# Substitutions in a nanobody directed at a DUF2218 protein

The nanobody studied here covers a largely helical surface on a DUF2218 domain-containing protein from Pseudomonadota. Helical side chains supply most of this patch, and a strand and neighboring loops complete it. The surface mixes aromatic and aliphatic groups with polar and charged ones.

Target sequence: MLSANLSLRADKSQAYFDSLCKHFARKVEVERVGNQASVAFLQGSCSMSVEDDLLMFVVHAGDSASLETVKTIITTHVVRFSAFDDGDMNWCAADSVVVGAQS

Starting nanobody (VHH) sequence: QVQLVESGGGLVQAGGSLRLSCAASGSISNILAMGWYRQAPGKQRELVAAIYSSGRTEYADSVKGRFTISRDNAKNTVYLQMNSLKPGDTAVYYCNLQLMGEFSATSYWGQGTQVTVSS

Predicted complex (target, then binder):
């Protein structure tokens, strides 16, 4: 299982989170509890959360192509439904699973 | 619709080289990735190399340093230069095109081209 994360900060992060949840729920499975949500895609999944002005995403997929797909879906929708642009989309690969397994 | 035309396969002796080509045509928009997969008899299809719309490349560990993927965006064509071929590289090589939709990606596959590496 591969993962990547994205953290964004804006005064309107709560509104962006709300809009993204509503939008995804029209077409894909969304499980929302308060300011946390899970979104299921054909190629993988995304955990979304908002805390104050911090909007966070963690994506998961079984292979690199699927991970790129889910990252691209999230990036495209965030840019569409917020004031963020492509330059703000700085995904970090999560090596914690590999690093944890090595300990 | 979408058509993938593969070329460049064949029989080659170990240590030799081949260059595969795959041209994509038809209703193509929002390319996420192009790449090559291979399948030997009795085995699962595996990634060999991919090049993403960002320019990022990915290689299977078994081919790193020997194979190079590249693309010509004007022609929607992807190439695989295969050097230092080994008998273990023998497989049917499939071209793959991944197009982005709104909530998923769709894969298109070529017909496959046989690569046989003799000792």
């Amino acid at each position: 299982m591969l993962s990547a994360n994205l953290s964004l900060r804006a005064d309107k992060s709560q509104a962006y989170f709300d809009s993204l949840c509503k939008h995804f729920a029209r077409k894909v499975e969304v499980e929302r509890v308060g300011n946390q949500a899970s979104v299921a895609f054909l190629q993988g999944s995304c955990s979304m959360s908002v805390e104050d002005d911090l909007l966070m995403f963690v994506v998961h997929a079984g292979d690199s192509a699927s991970l790129e797909t889910v990252k691209t879906i999230i990036t495209t929708h965030v840019v569409r439904f917020s004031a963020f642009d492509d330059g703000d989309m700085n995904w970090c690969a999560a090596d914690s699973v590999v690093v944890g397994a090595q300990s | 619709q979408v058509q993938l035309v593969e070329s460049g396969g064949g029989l080659v002796q170990a240590g030799g080289s081949l260059r595969l080509s795959c041209a994509a045509s038809g209703s193509i928009s929002n390319i996420l990735a192009m790449g090559w997969y291979r399948q030997a008899p009795g085995k699962q299809r595996e990634l060999v190399a991919a090049i993403y719309s960002s320019g990022r490349t990915e290689y299977a560990d078994s081919v790193k340093g020997r194979f190079t993927i590249s693309r010509d965006n004007a022609k929607n064509t992807v190439y695989l230069q295969m050097n230092s071929l080994k008998p273990g590289d023998t497989a049917v090589y499939y071209c793959n095109l991944q197009l982005m939709g709104e909530f998923s990606a769709t894969s298109y596959w070529g017909q496959g081209t046989q690569v046989t590496v003799s000792s």

Residues are numbered sequentially along each chain, not by an antibody numbering scheme. All structures and outcomes below come from computational modelling and remain untested by experiment.

In the starting complex, the binder's CDR1 rests L32 against target T69. In CDR2, Y52 lies against target A65 and E68, R56 forms a salt bridge with E68, and E58 hydrogen-bonds to S64. In CDR3, M100 covers target T69 and T72, while E102, F103 and A105 reach other parts of the patch. Each design makes one substitution in the current lead, the best design so far, and is compared with it. The starting nanobody is the first lead.

## Design 1: E102→G

With E102→G in CDR3, predicted binding is much weaker. The binder's glutamate forms a salt bridge with target R80, whereas the glycine variant has no reliably modelled position on the target. Glycine removes the negative charge and also gives the backbone more freedom, so both a lost ion pair and a looser loop may contribute. The lead keeps E102.

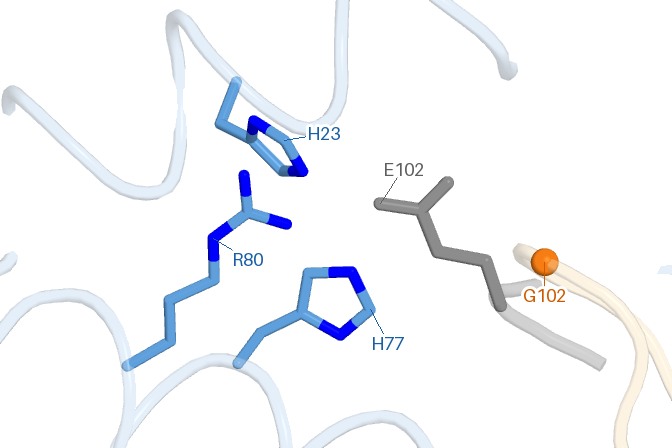
E102→G near target H23, H77 and R80, with the old side chain in gray, the new residue in orange and target residues in blue. Throughout, dashed lines are the polar contacts of just the one model drawn; the discussion ignores those that don't recur across predictions.

## Design 2: F103→D

The next CDR3 substitution, F103→D, is computed to be strongly unfavorable. The binder's phenylalanine sits among target H23, F24, K27, V28, F41 and H77, a pocket rich in rings and hydrocarbon. With aspartate, the model finds no dependable binding arrangement. A short carboxylate probably cannot fill this space, and burying its charge would mean giving up favorable interactions with water. F103 stays.

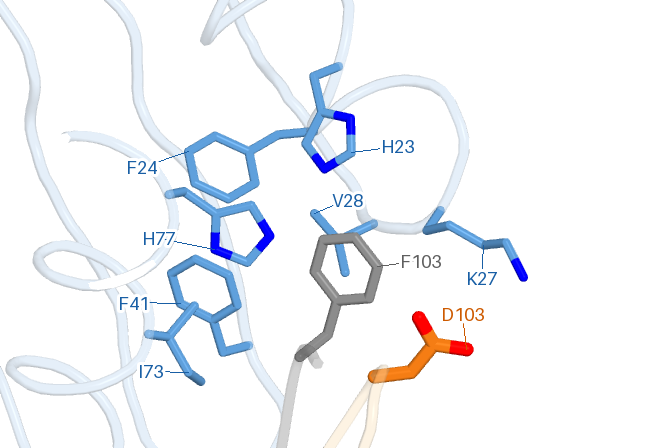
F103→D, with the variant laid onto the earlier design's pose, among target H23, F24, K27, V28, F41, I73 and H77.

## Design 3: A105→S

The design carrying A105→S in CDR3 is predicted to bind much more tightly. Alanine touches target T69 and makes a backbone hydrogen bond to target Q43. Serine preserves both interactions and adds side-chain hydrogen bonds to Q43 and T69. Its hydroxyl can both donate and accept, and it appears to link these polar neighbors at very little cost in space. This design becomes the current lead.

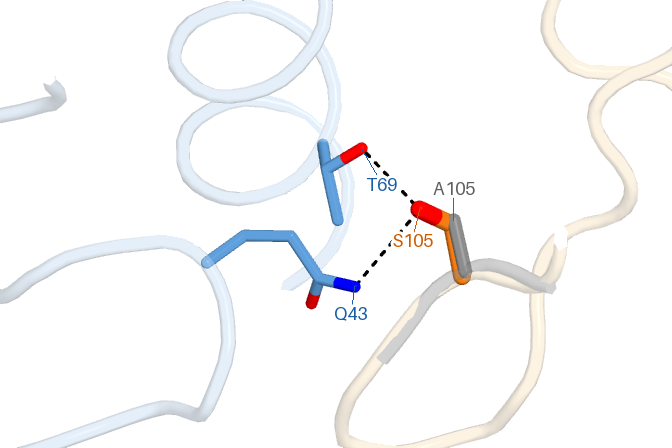
A105→S beside target Q43 and T69.

## Design 4: S29→F

S29→F, in CDR1, leaves predicted binding essentially unchanged. Neither the serine nor the phenylalanine makes lasting contact with the target, so the added hydrophobic surface has no partner. Nearby, binder L32 loses a contact with target T72 that it has in the current lead, with no evident cost. The substitution is not kept.

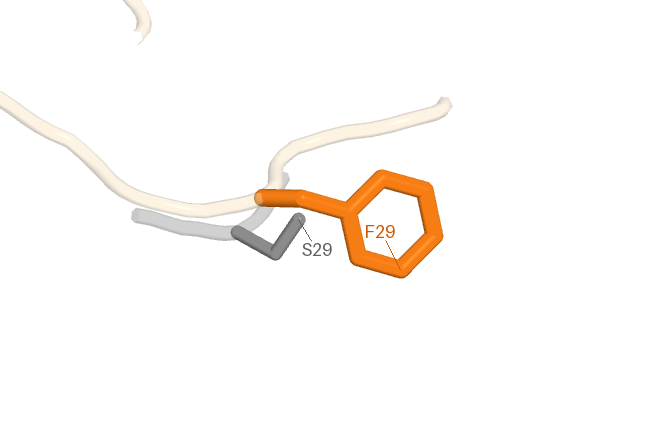
S29→F, with no target residue close enough to be drawn.

## Design 5: L99→R

After L99→R in CDR3, the design performs about as well as the current lead in silico. Although position 99 is next to the binder's M100, which touches the target, neither leucine nor arginine engages it consistently. Belonging to a binding loop does not by itself place a side chain in the interface, which may be why such a large chemical change matters so little. L99 is retained.

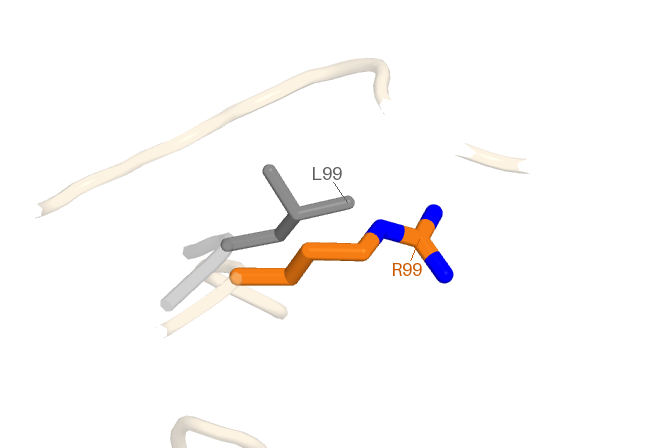
L99→R, where no target residue lies near enough to be shown.

## Design 6: Y52→I

Making Y52→I in CDR2 gives a design that is expected to be a weaker binder. In the current lead, the tyrosine lies against target E68, and isoleucine touches the same residue. The identity of the partner therefore does not explain the loss. A flat ring may cover the glutamate's hydrocarbon stem better than a compact, branched side chain does. The lead keeps Y52.

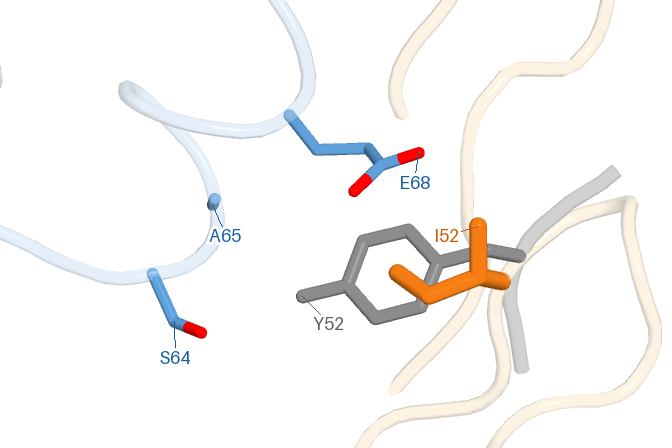
Y52→I near target S64, A65 and E68.

## Design 7: L32→R

L32→R, in CDR1, underperforms by a wide margin in silico. The lead's leucine nestles against target E68, T69 and T72, but the arginine variant yields no trustworthy model of the complex. A positive charge might seem a natural partner for E68. Arginine is much longer than leucine, however, and its broad guanidinium group may not fit so close to the helix. L32 remains.

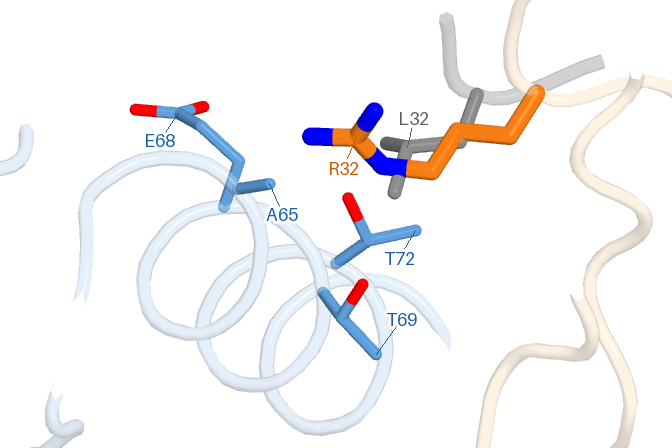
L32→R beside target A65, E68, T69 and T72.

## Design 8: S107→A

Predicted binding is stronger with S107→A in CDR3. Neither residue maintains contact with the target, and the only contact change is that binder L32 no longer touches target T72. The contacts do not account for the gain. An indirect effect on the shape of CDR3 is possible, but it remains a conjecture. This design, carrying both S105 and A107, becomes the current lead.

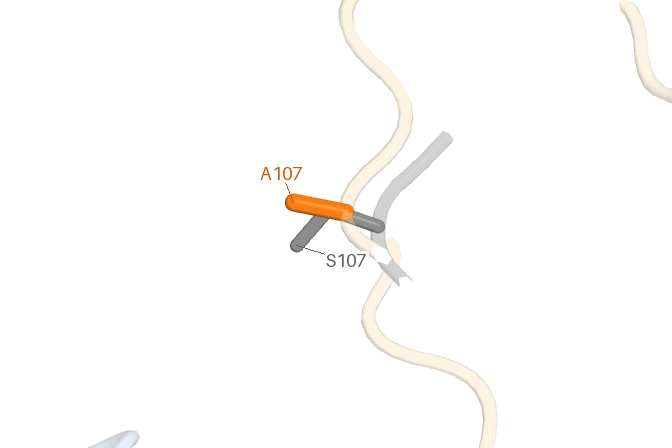
S107→A, with no target residue within drawing distance.

## Design 9: L32→Y

The CDR1 substitution L32→Y is predicted to make the nanobody bind much more weakly. Leucine now contacts target E68 and T69, and with tyrosine in its place the binder cannot be positioned with any certainty. Tyrosine and arginine differ in charge, but both extend well beyond leucine, which suggests that space is limited here. The substitution is discarded.

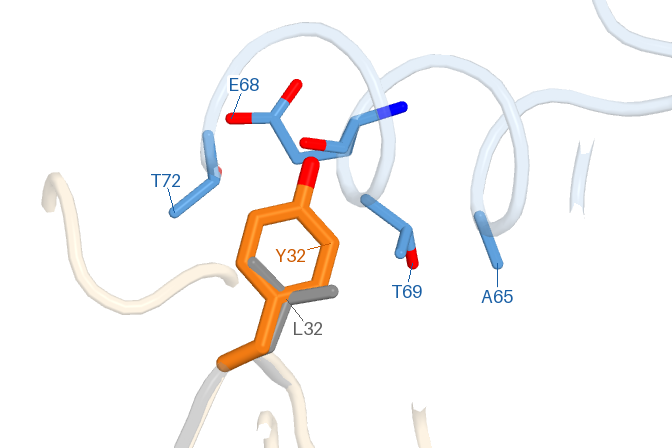
L32→Y, with the variant superimposed on the earlier design's pose, near target A65, E68, T69 and T72.

## Design 10: Q98→D

Q98→D, near the start of CDR3, is computed to be highly unfavorable. Glutamine only grazes target A65, and aspartate does the same. Elsewhere, binder E102 gains a hydrogen bond to target H23, while binder L32 loses contact with target E68.

These small shifts do not clearly explain so large a penalty. The new carboxylate may be poorly accommodated near a helix that carries the acidic E68, or glutamine may help support the binder's own loops. The lead keeps Q98.

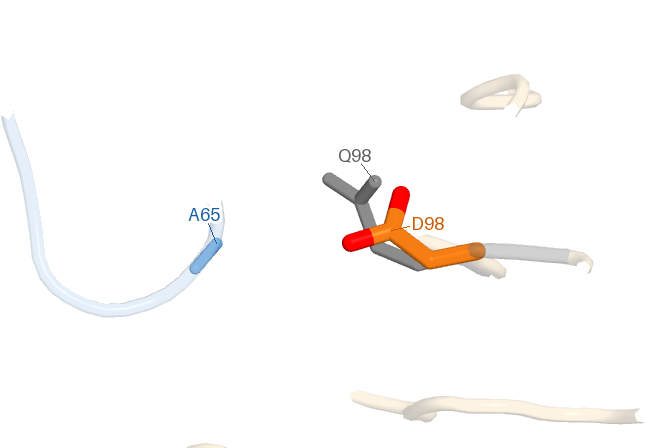
Q98→D next to target A65.

## Design 11: L32→F

With L32→F in CDR1, the design is expected to be a much weaker binder. Phenylalanine keeps leucine's contacts with target E68 and T69 and also reaches T72, so the contacts alone give no warning of this result. Touching more of the target need not mean fitting it better. Because phenylalanine has neither a charge nor a hydroxyl, the outcome strengthens the inference that bulk or shape is the difficulty at this position. L32 is kept.

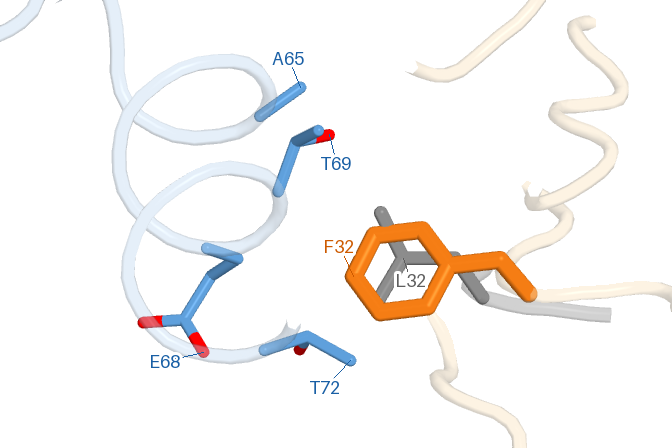
L32→F against target A65, E68, T69 and T72.

## Design 12: S105→A

S105→A restores the original CDR3 residue, and predicted binding becomes much weaker. Alanine retains the backbone hydrogen bond to target Q43 and still touches T69, but the side-chain hydrogen bonds to both disappear. This mirrors Design 3, now with A107 present. Since the two residues differ only by a hydroxyl, the paired results point to that group as the source of the benefit. S105 stays in the lead.

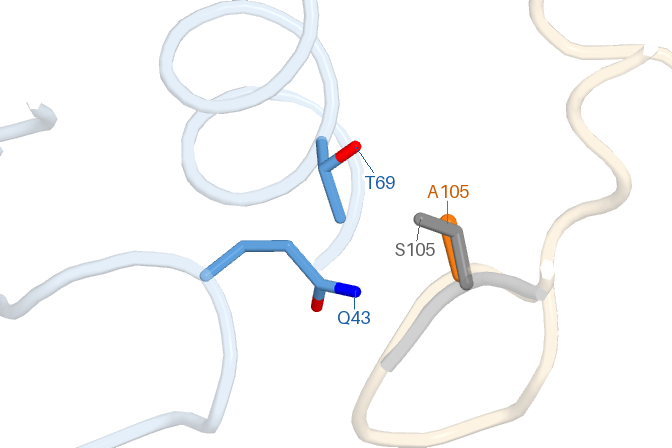
S105→A beside target Q43 and T69.

## Design 13: L32→Q

L32→Q in CDR1 is computed to be roughly neutral. Leucine's nonpolar contacts with target E68 and T69 give way to a different arrangement, in which glutamine lies against T72 and hydrogen-bonds both to that residue and to the backbone of E68. These bonds plausibly compensate for the lost packing. A flexible, uncharged side chain near leucine's size thus appears acceptable even when it is polar. With no clear gain, the lead retains L32.

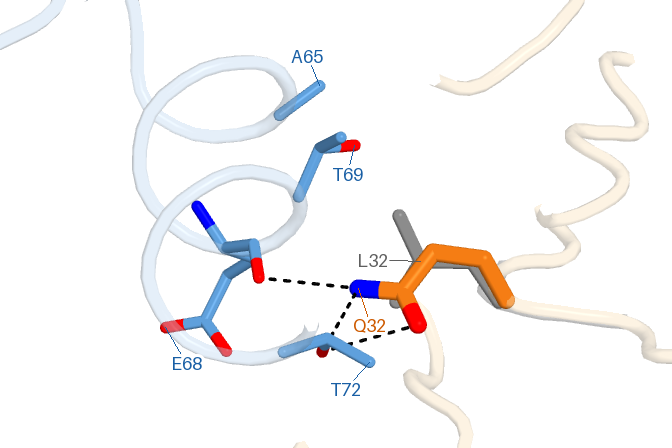
L32→Q near target A65, E68, T69 and T72.

## Design 14: Y52→I

Y52→I, now made in the lead that carries A107, again underperforms in silico. As before, both tyrosine and isoleucine at this CDR2 position contact target E68. The repeated outcome supports a preference for tyrosine, although it cannot tell us whether the ring, the hydroxyl or an effect on the loop is responsible. Y52 is retained.

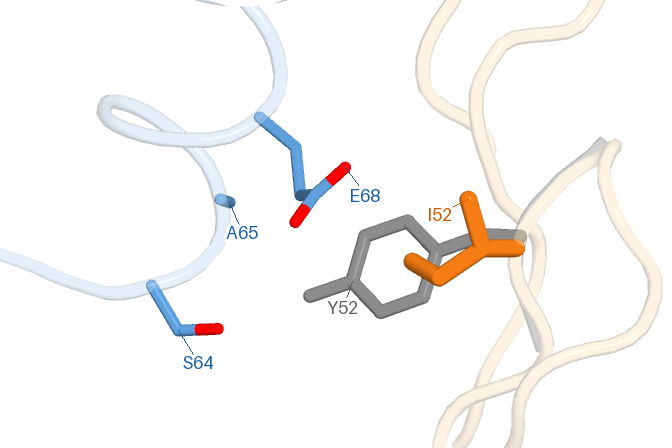
Y52→I alongside target S64, A65 and E68.

## Design 15: F103→W

The F103→W design, altered in CDR3, is predicted to bind about as tightly as the current lead. Tryptophan meets the same target residues as phenylalanine: H23, F24, K27, V28, F41 and H77. In addition, binder Q98 settles against target A65 and binder M100 reaches target I73. The pocket seems able to accept a larger aromatic group, but the extra contacts bring no net advantage. The lead keeps F103.

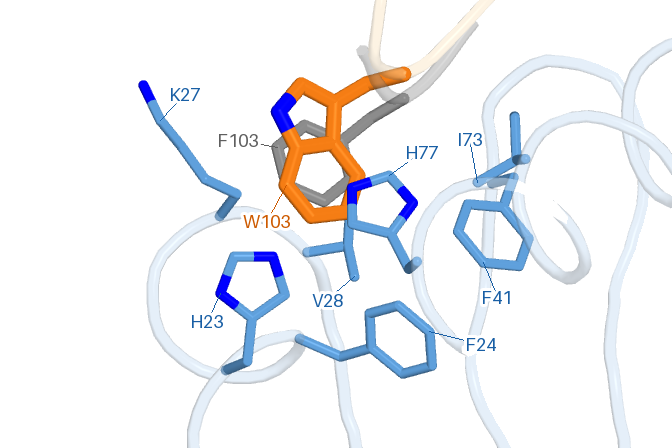
F103→W among target H23, F24, K27, V28, F41, I73 and H77.

## Design 16: S105→I

For S105→I in CDR3, predicted binding is far weaker. Serine hydrogen-bonds to target Q43 and T69, whereas the isoleucine variant has no well-defined placement on the target. Like alanine, isoleucine lacks the hydroxyl. Its branched side chain may also crowd a site where serine already touches T69, so added hydrophobic surface seems a poor exchange for the polar interactions. S105 remains.

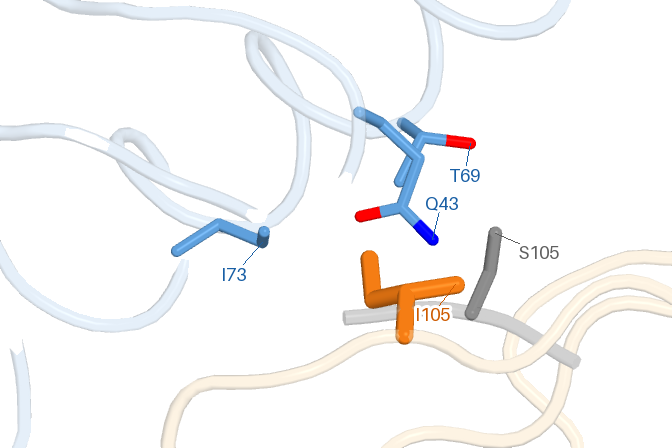
S105→I near target Q43, T69 and I73.

## Design 17: R56→T

R56→T in CDR2 makes no appreciable difference to predicted binding. Arginine forms a salt bridge with target E68, and the shorter threonine has no persistent target contact. An ion pair can contribute little when water competes for both charges or when a long side chain must be immobilized to form it, and that may be the case here. The contrast with E102→G suggests that salt bridges must be judged individually. The lead keeps R56.

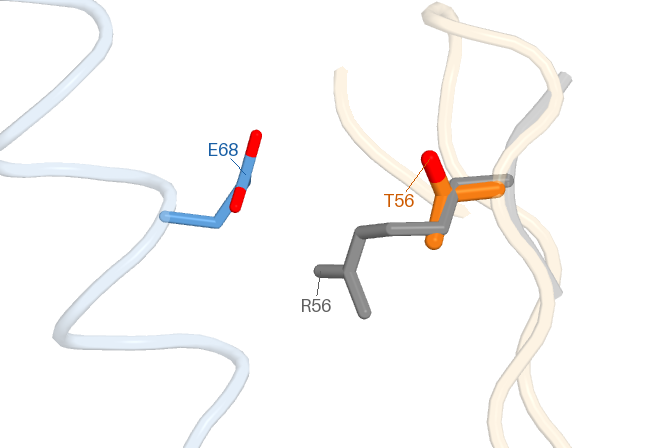
R56→T near target E68.

## Design 18: F103→Y

In silico, F103→Y in CDR3 performs on a par with the current lead. Tyrosine keeps the contacts with target H23, F24, K27, V28 and H77, loses the one with F41, and adds a hydrogen bond to H23. The gain and loss may roughly cancel. Taken with the tryptophan and aspartate designs, this suggests that the pocket needs a large ring but is flexible about which one. F103 is retained.

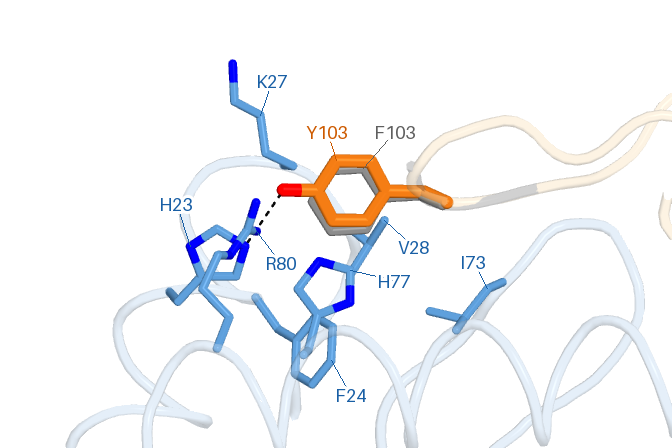
F103→Y among target H23, F24, K27, V28, I73, H77 and R80.

## Design 19: L32→G

The design with L32→G in CDR1 is predicted to bind more weakly. Leucine's contacts with target E68 and T69 are lost, and glycine offers nothing in their place. The penalty is smaller than for arginine, tyrosine or phenylalanine, suggesting that leaving this space empty costs less than overfilling it. The lead keeps L32.

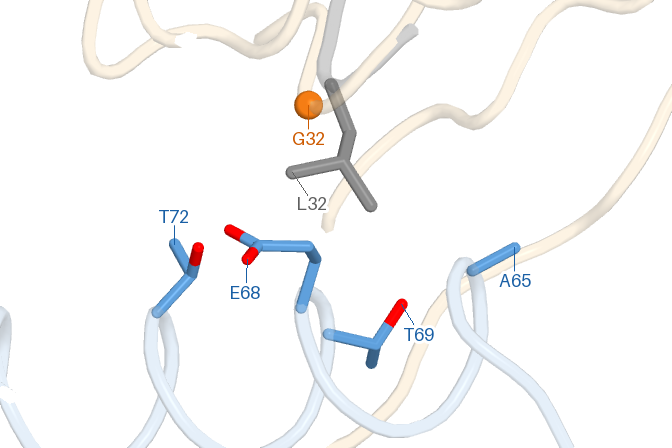
L32→G beside target A65, E68, T69 and T72.

## The resulting nanobody

The best design overall is Design 8, which differs from the start by A105→S and S107→A. It is predicted to bind much more tightly than the starting nanobody, and its interface is modelled with confidence.

Final sequence: QVQLVESGGGLVQAGGSLRLSCAASGSISNILAMGWYRQAPGKQRELVAAIYSSGRTEYADSVKGRFTISRDNAKNTVYLQMNSLKPGDTAVYYCNLQLMGEFSSTAYWGQGTQVTVSS

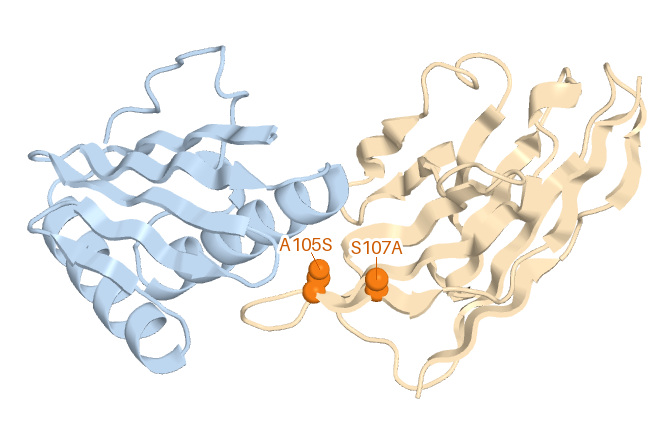
The whole final complex, with the target in pale blue, the binder in pale orange and the side chains that differ from the start as orange spheres.

## What this target wants from a binder

The predictions favor an interface carried mainly by CDR3. Binder position 103 needs an aromatic side chain for the pocket around target H23, F24, K27, V28, F41 and H77, with phenylalanine, tryptophan and tyrosine serving about equally. Position 105 favors serine, whose small hydroxyl bonds to target Q43 and T69. Position 102 favors keeping the glutamate that pairs with target R80. Glutamine at 98 and alanine at 107 are also preferred, for reasons the contacts leave open. Binder M100 covers target T69 and T72, but no substitution tests its importance.

Along the target helix bearing E68, T69 and T72, the predictions favor a medium-sized, uncharged residue at binder position 32, either leucine or glutamine, and tyrosine over isoleucine at 52. The salt bridge from binder R56 appears dispensable, and the substitutions at 29 and 99, which make no sustained target contact, have little effect.

The changes to avoid, according to the model, are aspartate at binder position 98 or 103, glycine at 102, alanine or isoleucine at 105, and arginine, tyrosine, phenylalanine or glycine at 32.